Side-chain swaps in a minibinder against Haemophilus beta-lactamase

The target is beta-lactamase from Haemophilus, possibly just one domain of it: MKLTKTLLTNALLATSIFSFQSTAWADTTSQFQQALKASEKNDYETALKLLQPLAKQGHTDSQYLLGLMYAGGIGVKSNISTANKWFRKACDNGYQKACKHLQ

The starting design is an 81-residue minibinder: SEEEEKEIQKLLKKVKELVKDFTPEEVEEVADKVASGIYGGIKFLRKNGGDNPVGLRILKRQALALILLMAILAKKEEAAQ

Co-folded model of the target and the binder:
């Protein structure tokens, strides 16, 4: 009885920890994928709404994509200074392509 | 304008057709070339004022093309698994 309850408790904890980590990972990836899908449908307003919080949280791909949108005036008025701000953040986070835009 | 939007959609359709049968590596190579053009466009606007209308028009199309290529690449990489 005691040992069986301990094994069930450990199995439930392991499952709960795995589910939490998987859900948290999927939320960030899912939001970025939704932004890419919205962009493909030319729904740049939705793409920006999804990208801005991700970029503020430090998501590097979202920082780069947001920089492109400001550079090209896509869903927002073009603003090269704002674009370079986002490219600088992505570059500092290791996204090499973003560093090239700063030179 | 509606004419600008139609021109952009024609460009994006041509980009889709160009890379339709490309591998993810080949799509990434095209994306790298577009990104290099964007770098040049940003440099041009910094030197010549950030409101040059010809430069902004070109940069918008390049940025849109790159965004589409990133979406296509993600789909092709997903399908390769």
């Amino acid at each position: 009885m005691k040992l069986t309850k301990t094994l069930l408790t450990n199995a439930l904890l392991a499952t709960s920890i795995f589910s939490f980590q998987s859900t948290a990972w999927a939320d960030t990836t899912s939001q970025f994928q939704q932004a890419l899908k919205a962009s493909e449908k030319n729904d740049y307003e939705t793409a920006l709404k999804l990208l801005q919080p991700l970029a503020k949280q430090g998501h590097t791909d979202s920082q780069y994509l947001l920089g492109l949108m400001y550079a090209g005036g896509i869903g927002v008025k073009s603003n090269i200074s704002t674009a370079n701000k986002w490219f600088r953040k992505a570059c500092d986070n290791g996204y090499q392509k973003a560093c090239k835009h700063l030179q | 304008s509606e004419e600008e939007e139609k021109e952009i959609q024609k460009l994006l359709k041509k980009v889709k057709e160009l890379v339709k049968d490309f591998t993810p590596e080949e799509v990434e190579e095209v994306a790298d070339k577009v990104a290099s053009g964007i770098y040049g466009g940003i440099k041009f606007l910094r030197k010549n004022g950030g409101d040059n209308p010809v430069g902004l028009r070109i940069l918008k199309r390049q940025a849109l093309a790159l965004i589409l290529l990133m979406a296509i690449l993600a789909k092709k990489e997903e399908a390769a698994q």

Every structure and binding outcome here is a computed prediction, with no measurement behind it.

Round 1 tries p.Gln9Pro in the binder's first helix, where Gln9 hydrogen-bonds to target Asn42. Relative to the starting design, the swap leaves the predicted association about the same. Proline finds no lasting partner, and binder Ile38 and Ile42 lose contact with target Leu68 and Phe87, respectively. The hydrogen bond appears dispensable, and the starting design remains the incumbent, the best design so far.

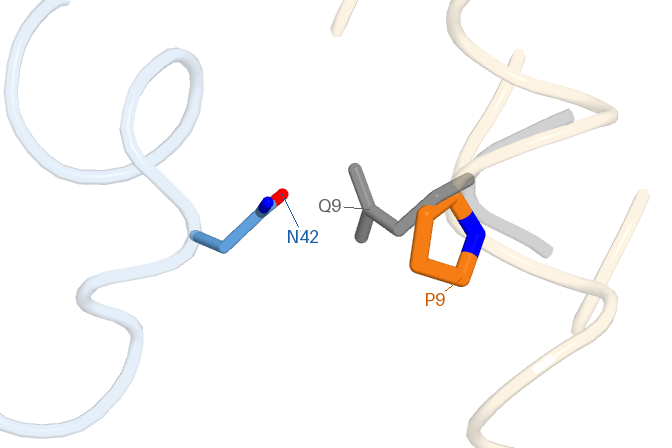
The p.Gln9Pro swap, with the old side chain in gray, the new one in orange and target Asn42 in blue. Here and below, any dashes link polar atoms that lie close in one sampled model; only those that persist from model to model count as bonds in the text.

Round 2 makes p.Leu68Arg in the third helix, where binder Leu68 only grazes target Glu40. The predicted consequence is much stronger binding. Arginine rests against Glu40 and hydrogen-bonds to the target backbone at Ser39 and Glu40. A long, positive hydrogen-bond donor probably suits this acidic, polar patch better than leucine does. This variant becomes the incumbent.

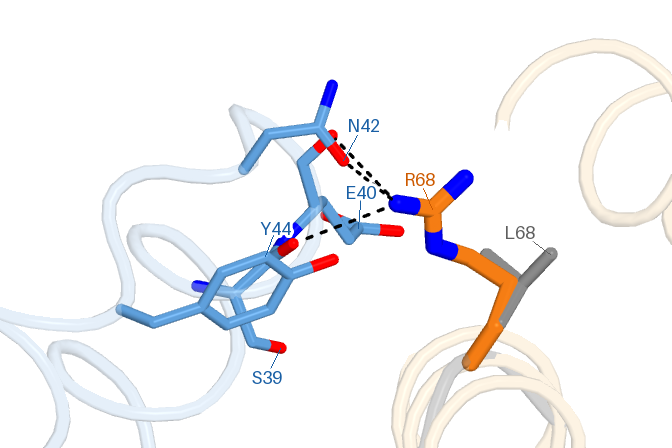
The p.Leu68Arg swap beside target Ser39, Glu40, Asn42 and Tyr44.

Round 3 tests p.Leu12Glu, at a first-helix leucine that brushes target Asn42 and Tyr44. Applied to the incumbent, the swap is predicted to disfavor binding. Glutamate gains a hydrogen bond to Tyr44, but the binder shifts and its Gln9 lets go of Asn42. The new bond may not repay the cost of bringing a charge to the interface, and leucine stays.

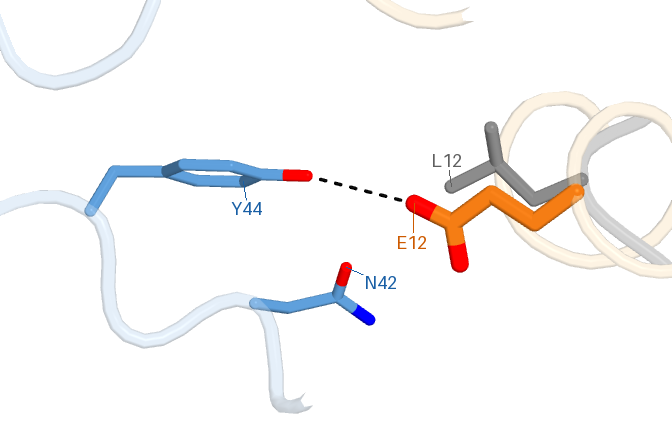
The p.Leu12Glu swap beside target Asn42 and Tyr44.

Round 4 brings p.Ala74Trp to the third helix, where alanine lightly touches target Gln33 and Leu36. When it enters the incumbent, predicted binding declines. Tryptophan lies against target Phe32 and Leu36, the binder moves, and its Glu28 gains a salt bridge to target Lys97. The large ring may make its contacts at the expense of the overall fit, and the swap is dropped.

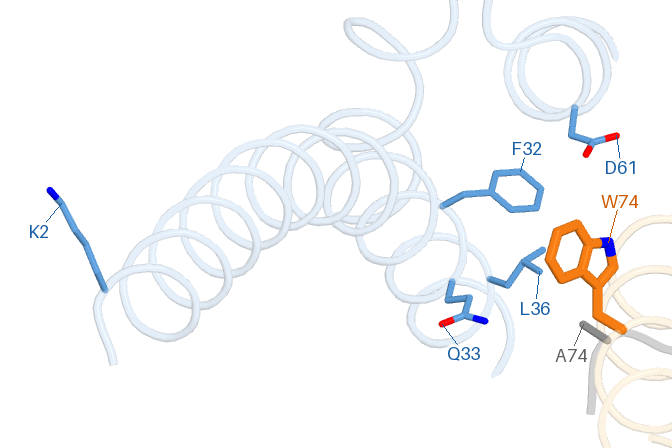
The p.Ala74Trp swap near target Phe32, Gln33 and Leu36.

Round 5 is p.Ile67Gly, at a third-helix isoleucine nestled against target Leu65 and Leu68. The computed verdict on binding is far worse. The variant cannot be placed reliably on the target, so its contacts are unknown. Glycine removes a hydrophobic side chain and tends to loosen helices, and either effect could matter. Ile67 stays.

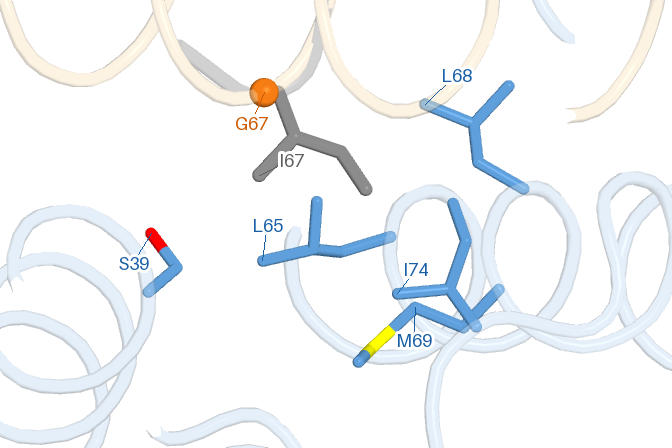
The p.Ile67Gly variant laid onto the earlier design's pose, near target Leu65, Leu68 and Met69.

Round 6 tries p.Tyr39His in the second helix, where tyrosine leans on target Lys100 and His101. Relative to the incumbent, the swap strengthens the predicted association. The binder settles differently, with histidine hydrogen-bonding to the backbone of target Lys100 and touching both Lys100 and Gln103. The smaller ring seems to put a polar group within reach of that backbone. His39 is carried forward alongside Arg68.

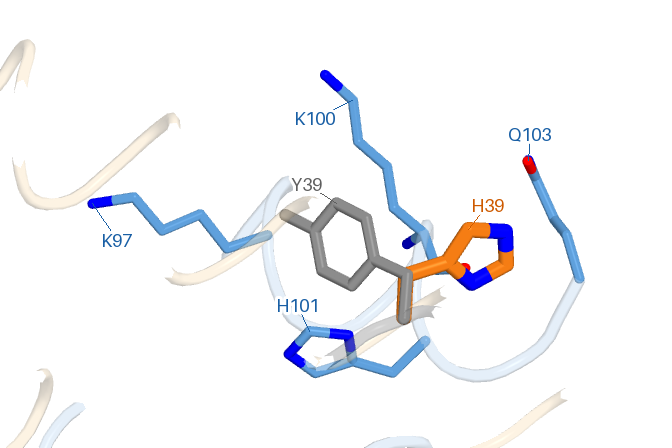
The p.Tyr39His swap beside target Lys97, Lys100, His101 and Gln103.

Round 7 makes p.Arg68Tyr, at the arginine that now contacts target Glu40 and hydrogen-bonds to its backbone. The modelled consequence is weaker binding. Tyrosine still lies against Glu40 but lacks the hydrogen bond. With both leucine and tyrosine trailing arginine, this position appears to reward backbone bonding or positive charge more than bulk. Arg68 is kept.

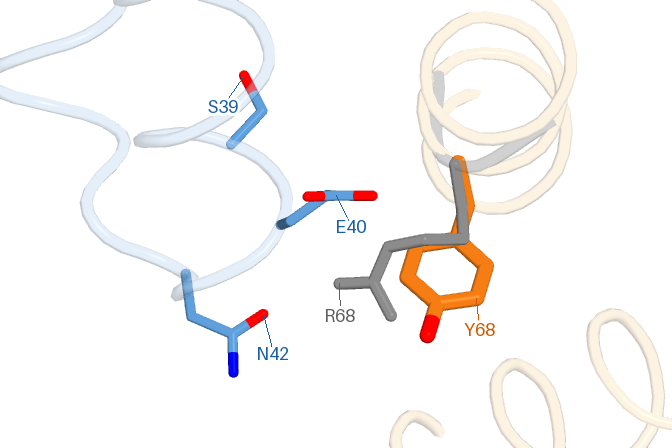
The p.Arg68Tyr swap beside target Ser39, Glu40 and Asn42.

Round 8 combines p.Ala35His/p.Leu66Phe. Binder Ala35, in the second helix, touches target Lys97, while Leu66, in the third, meets target Tyr64 and Leu68. Applied to the incumbent, the pair is predicted to be roughly neutral for binding. His35 hydrogen-bonds to the Lys97 backbone and reaches target Lys100 and His101, while Phe66 adds contact with Lys97. However, binder His39, Ala63 and Ile67 lose contacts, so gains and losses may cancel. Neither swap is kept.

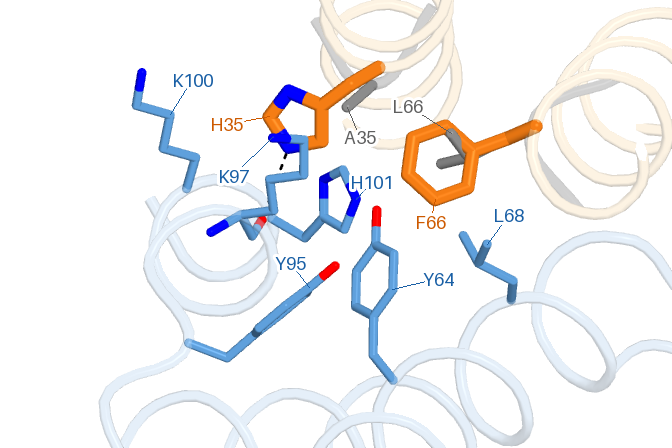
The p.Ala35His/p.Leu66Phe swaps near target Tyr64, Leu68, Lys97, Lys100 and His101.

Round 9 tests p.Leu64Phe, at a third-helix leucine seated against target Tyr44 and Ile74. With this swap in the incumbent, predicted binding holds steady. Phenylalanine meets the same partners, which suggests that the patch accepts either an aliphatic or an aromatic side chain. The incumbent keeps Leu64.

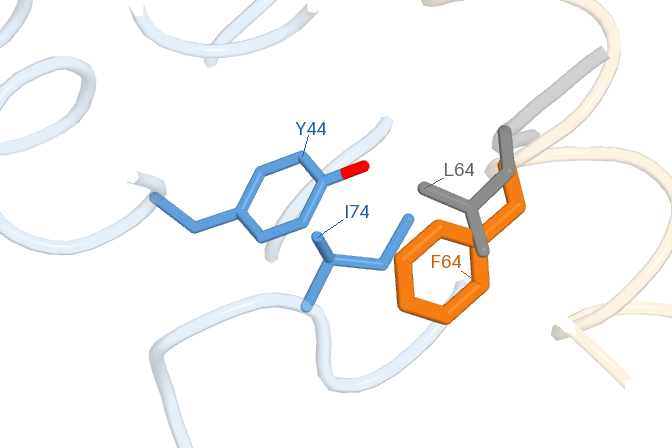
The p.Leu64Phe swap beside target Tyr44 and Ile74.

Round 10 is p.Lys75Arg, late in the third helix, where lysine forms a salt bridge with target Glu40. The predicted verdict is improved binding. Arginine preserves the bridge and also rests against the glutamate, perhaps because its broad, flat charged group offers more surface. Arg75 joins the incumbent.

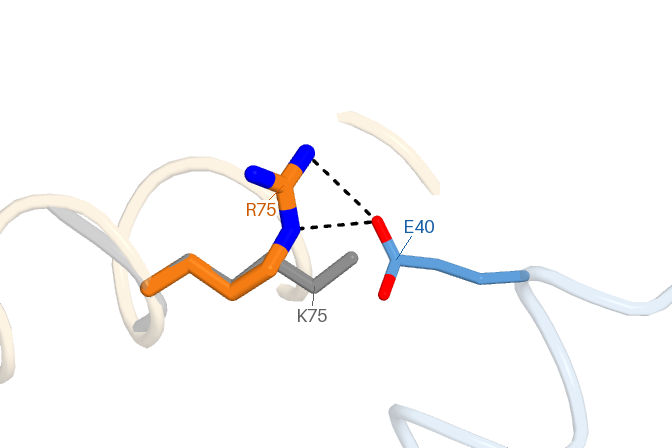
The p.Lys75Arg swap beside target Glu40, with the old binder laid onto the new pose.

Round 11 tries p.Gln62Met, at a third-helix glutamine with no lasting hold on the target. Relative to the incumbent, the swap greatly weakens the predicted association. Methionine has no regular target partner either, so the contacts do not explain the drop. Gln62 stays.

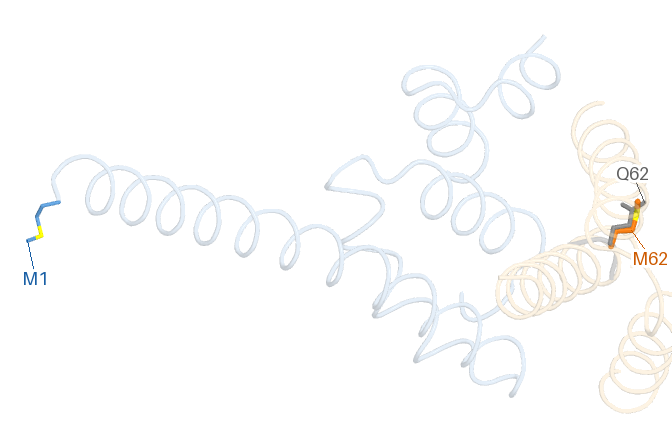
The p.Gln62Met swap, shown with target Met1.

Round 12 pairs p.Ile42Leu/p.Gly50Glu. Binder Ile42, in the second helix, touches target His101, while Gly50, in the following loop, has no consistent target contact. The predicted consequence is stronger binding. Leu42 still meets His101, and Glu50 now lies against target Ile80, presumably through the hydrocarbon part of its side chain. That added surface could help, but neither swap is tested alone, so the credit cannot be divided. Both are carried forward.

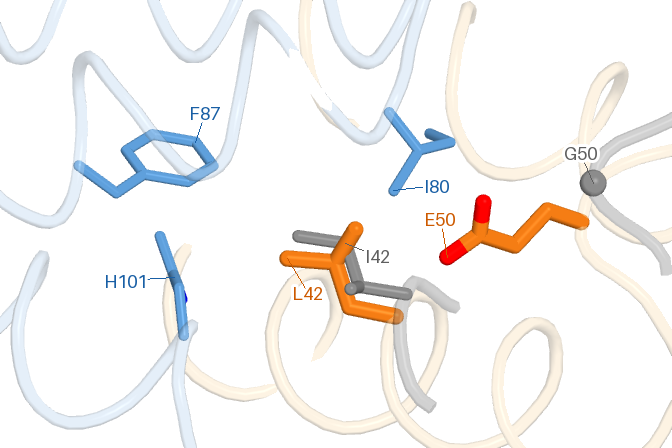
The p.Ile42Leu/p.Gly50Glu swaps near target Ile80, Phe87 and His101.

Round 13 makes p.Glu50Trp, at the loop glutamate resting on target Ile80. Applied to the incumbent, the swap disfavors modelled binding. Tryptophan reaches both Ile80 and target Gln103, but binder His39 loses Gln103 and binder Arg46 loses its hydrogen bond to the backbone of target His101. The ring may crowd the polar contacts at the target's C-terminal end. Glu50 remains.

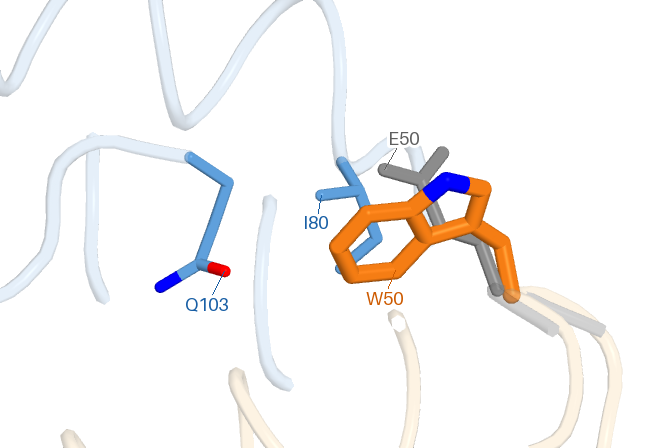
The p.Glu50Trp swap beside target Ile80 and Gln103.

Round 14 puts p.Lys60Tyr/p.Ala71Phe into the third helix. Binder Lys60 lies over target Gly72, and binder Ala71 sits against target Leu36 and Glu40. When the pair enters the incumbent, predicted binding declines sharply. Tyr60 extends to target Gly73 and Ile74, and Phe71 to target Lys37, but binder Arg68 loses its hydrogen bonds to target Asn42 and the Ser39 backbone. Crowding near Arg68 is plausible, though neither swap can be blamed individually. Both are dropped.

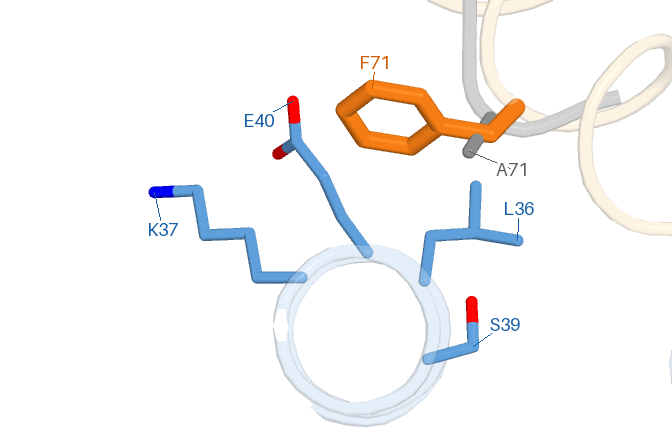
The p.Ala71Phe swap beside target Leu36, Lys37, Ser39 and Glu40.

Round 15 tests p.Ile67Asn, at the isoleucine that contacts target Leu65 and Leu68. The computed verdict is much poorer binding. Asparagine retains only Leu65, and binder Ala63 also loses target Leu68. Taken with the glycine result, this suggests a need for a substantial nonpolar side chain, which a polar one of similar size cannot meet. Ile67 is retained.

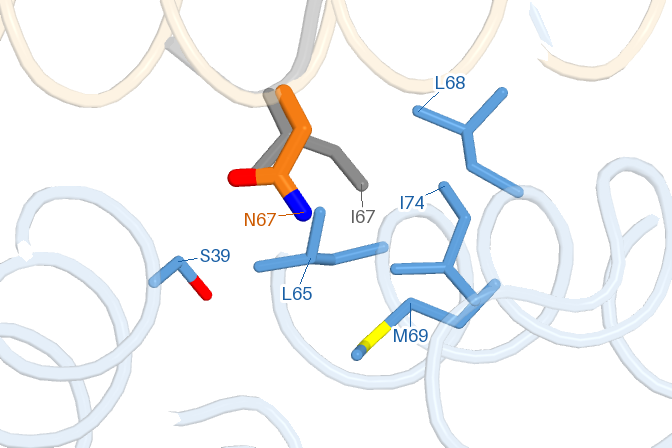
The p.Ile67Asn swap near target Leu65, Leu68 and Met69.

Round 16 combines p.Leu56Val/p.Ile72Val in the third helix. Binder Leu56 skims target Ala71, Ser78 and Ile80, while Ile72 just reaches target Glu40. Relative to the incumbent, the pair weakens the predicted association by a wide margin. Val56 has no lasting contact, Val72 still brushes Glu40, and binder Arg68 loses its bonds to target Ser39 and Asn42. Valine's shorter reach and modest helix propensity may unsettle this helix, but the swaps cannot be judged separately. The incumbent stands.

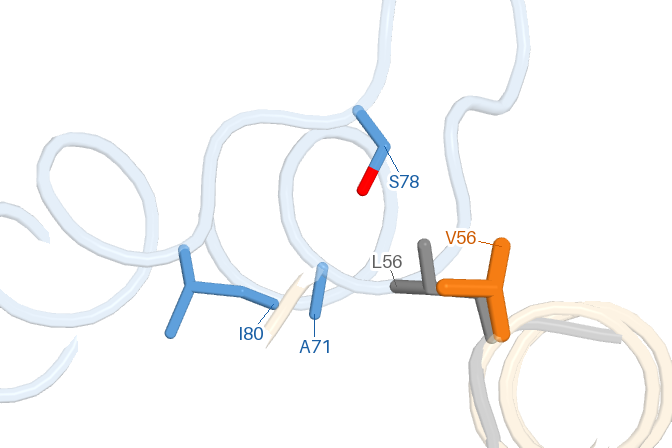
The p.Leu56Val swap near target Ala71, Ser78 and Ile80.

Round 17 tries p.Arg75Lys, at the arginine that rests on target Glu40 and forms a salt bridge with it. Applied to the incumbent, the swap is predicted to be about neutral for binding. Lysine holds the bridge without the extra packing. Arginine's advantage in round 10 may therefore depend on the rest of the design, or be less firm than it first looks. Arg75 stays.

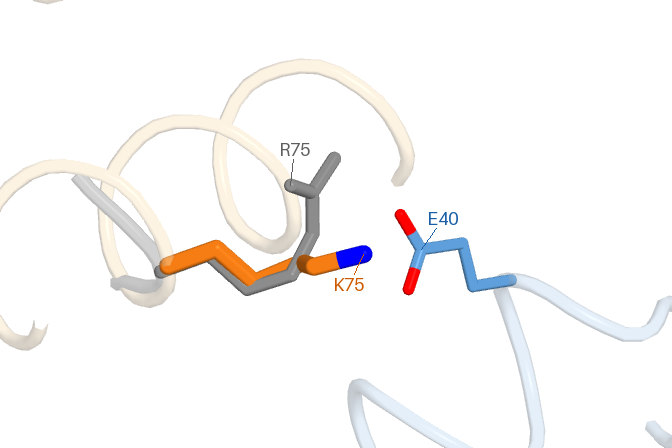
The p.Arg75Lys swap beside target Glu40.

The best design overall is the incumbent from round 12, carrying p.Tyr39His/p.Ile42Leu/p.Gly50Glu/p.Leu68Arg/p.Lys75Arg. It is predicted to bind far better than the starting design, and its interface is modelled with confidence.

Its sequence is: SEEEEKEIQKLLKKVKELVKDFTPEEVEEVADKVASGIHGGLKFLRKNGEDNPVGLRILKRQALALIRLMAILARKEEAAQ

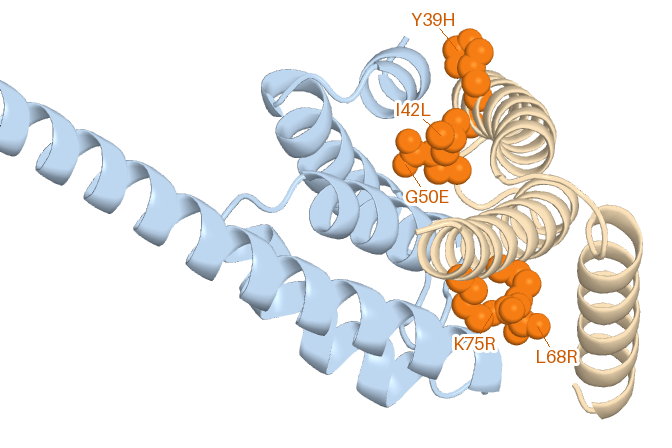
The whole final complex, with the target in pale blue, the binder in pale orange and side chains that differ from the start as orange spheres.

Against this target, the predictions favor a hydrophobic face on the binder's third helix, flanked by polar contacts. Binder Ile67, against target Leu65 and Leu68, is the clearest requirement, with Ala63, Leu64, Leu66 and Met70 filling out the face and phenylalanine tolerated at position 64. Near target Glu40, they favor arginine at binder position 68 for its backbone hydrogen bonds, and a salt bridge from position 75, where arginine's edge over lysine is uncertain. On the binder's second helix, His39 and Arg46 bond to the target's C-terminal backbone, and Leu42 is favored together with the loop's Glu50.

The predictions argue against glycine or asparagine at binder position 67, glutamate at 12, methionine at 62 and paired valines at 56 and 72. They also disfavor tryptophan at 50 or 74 and paired aromatics at 60 and 71, where larger rings touch more of the target but appear to disturb the fit already there.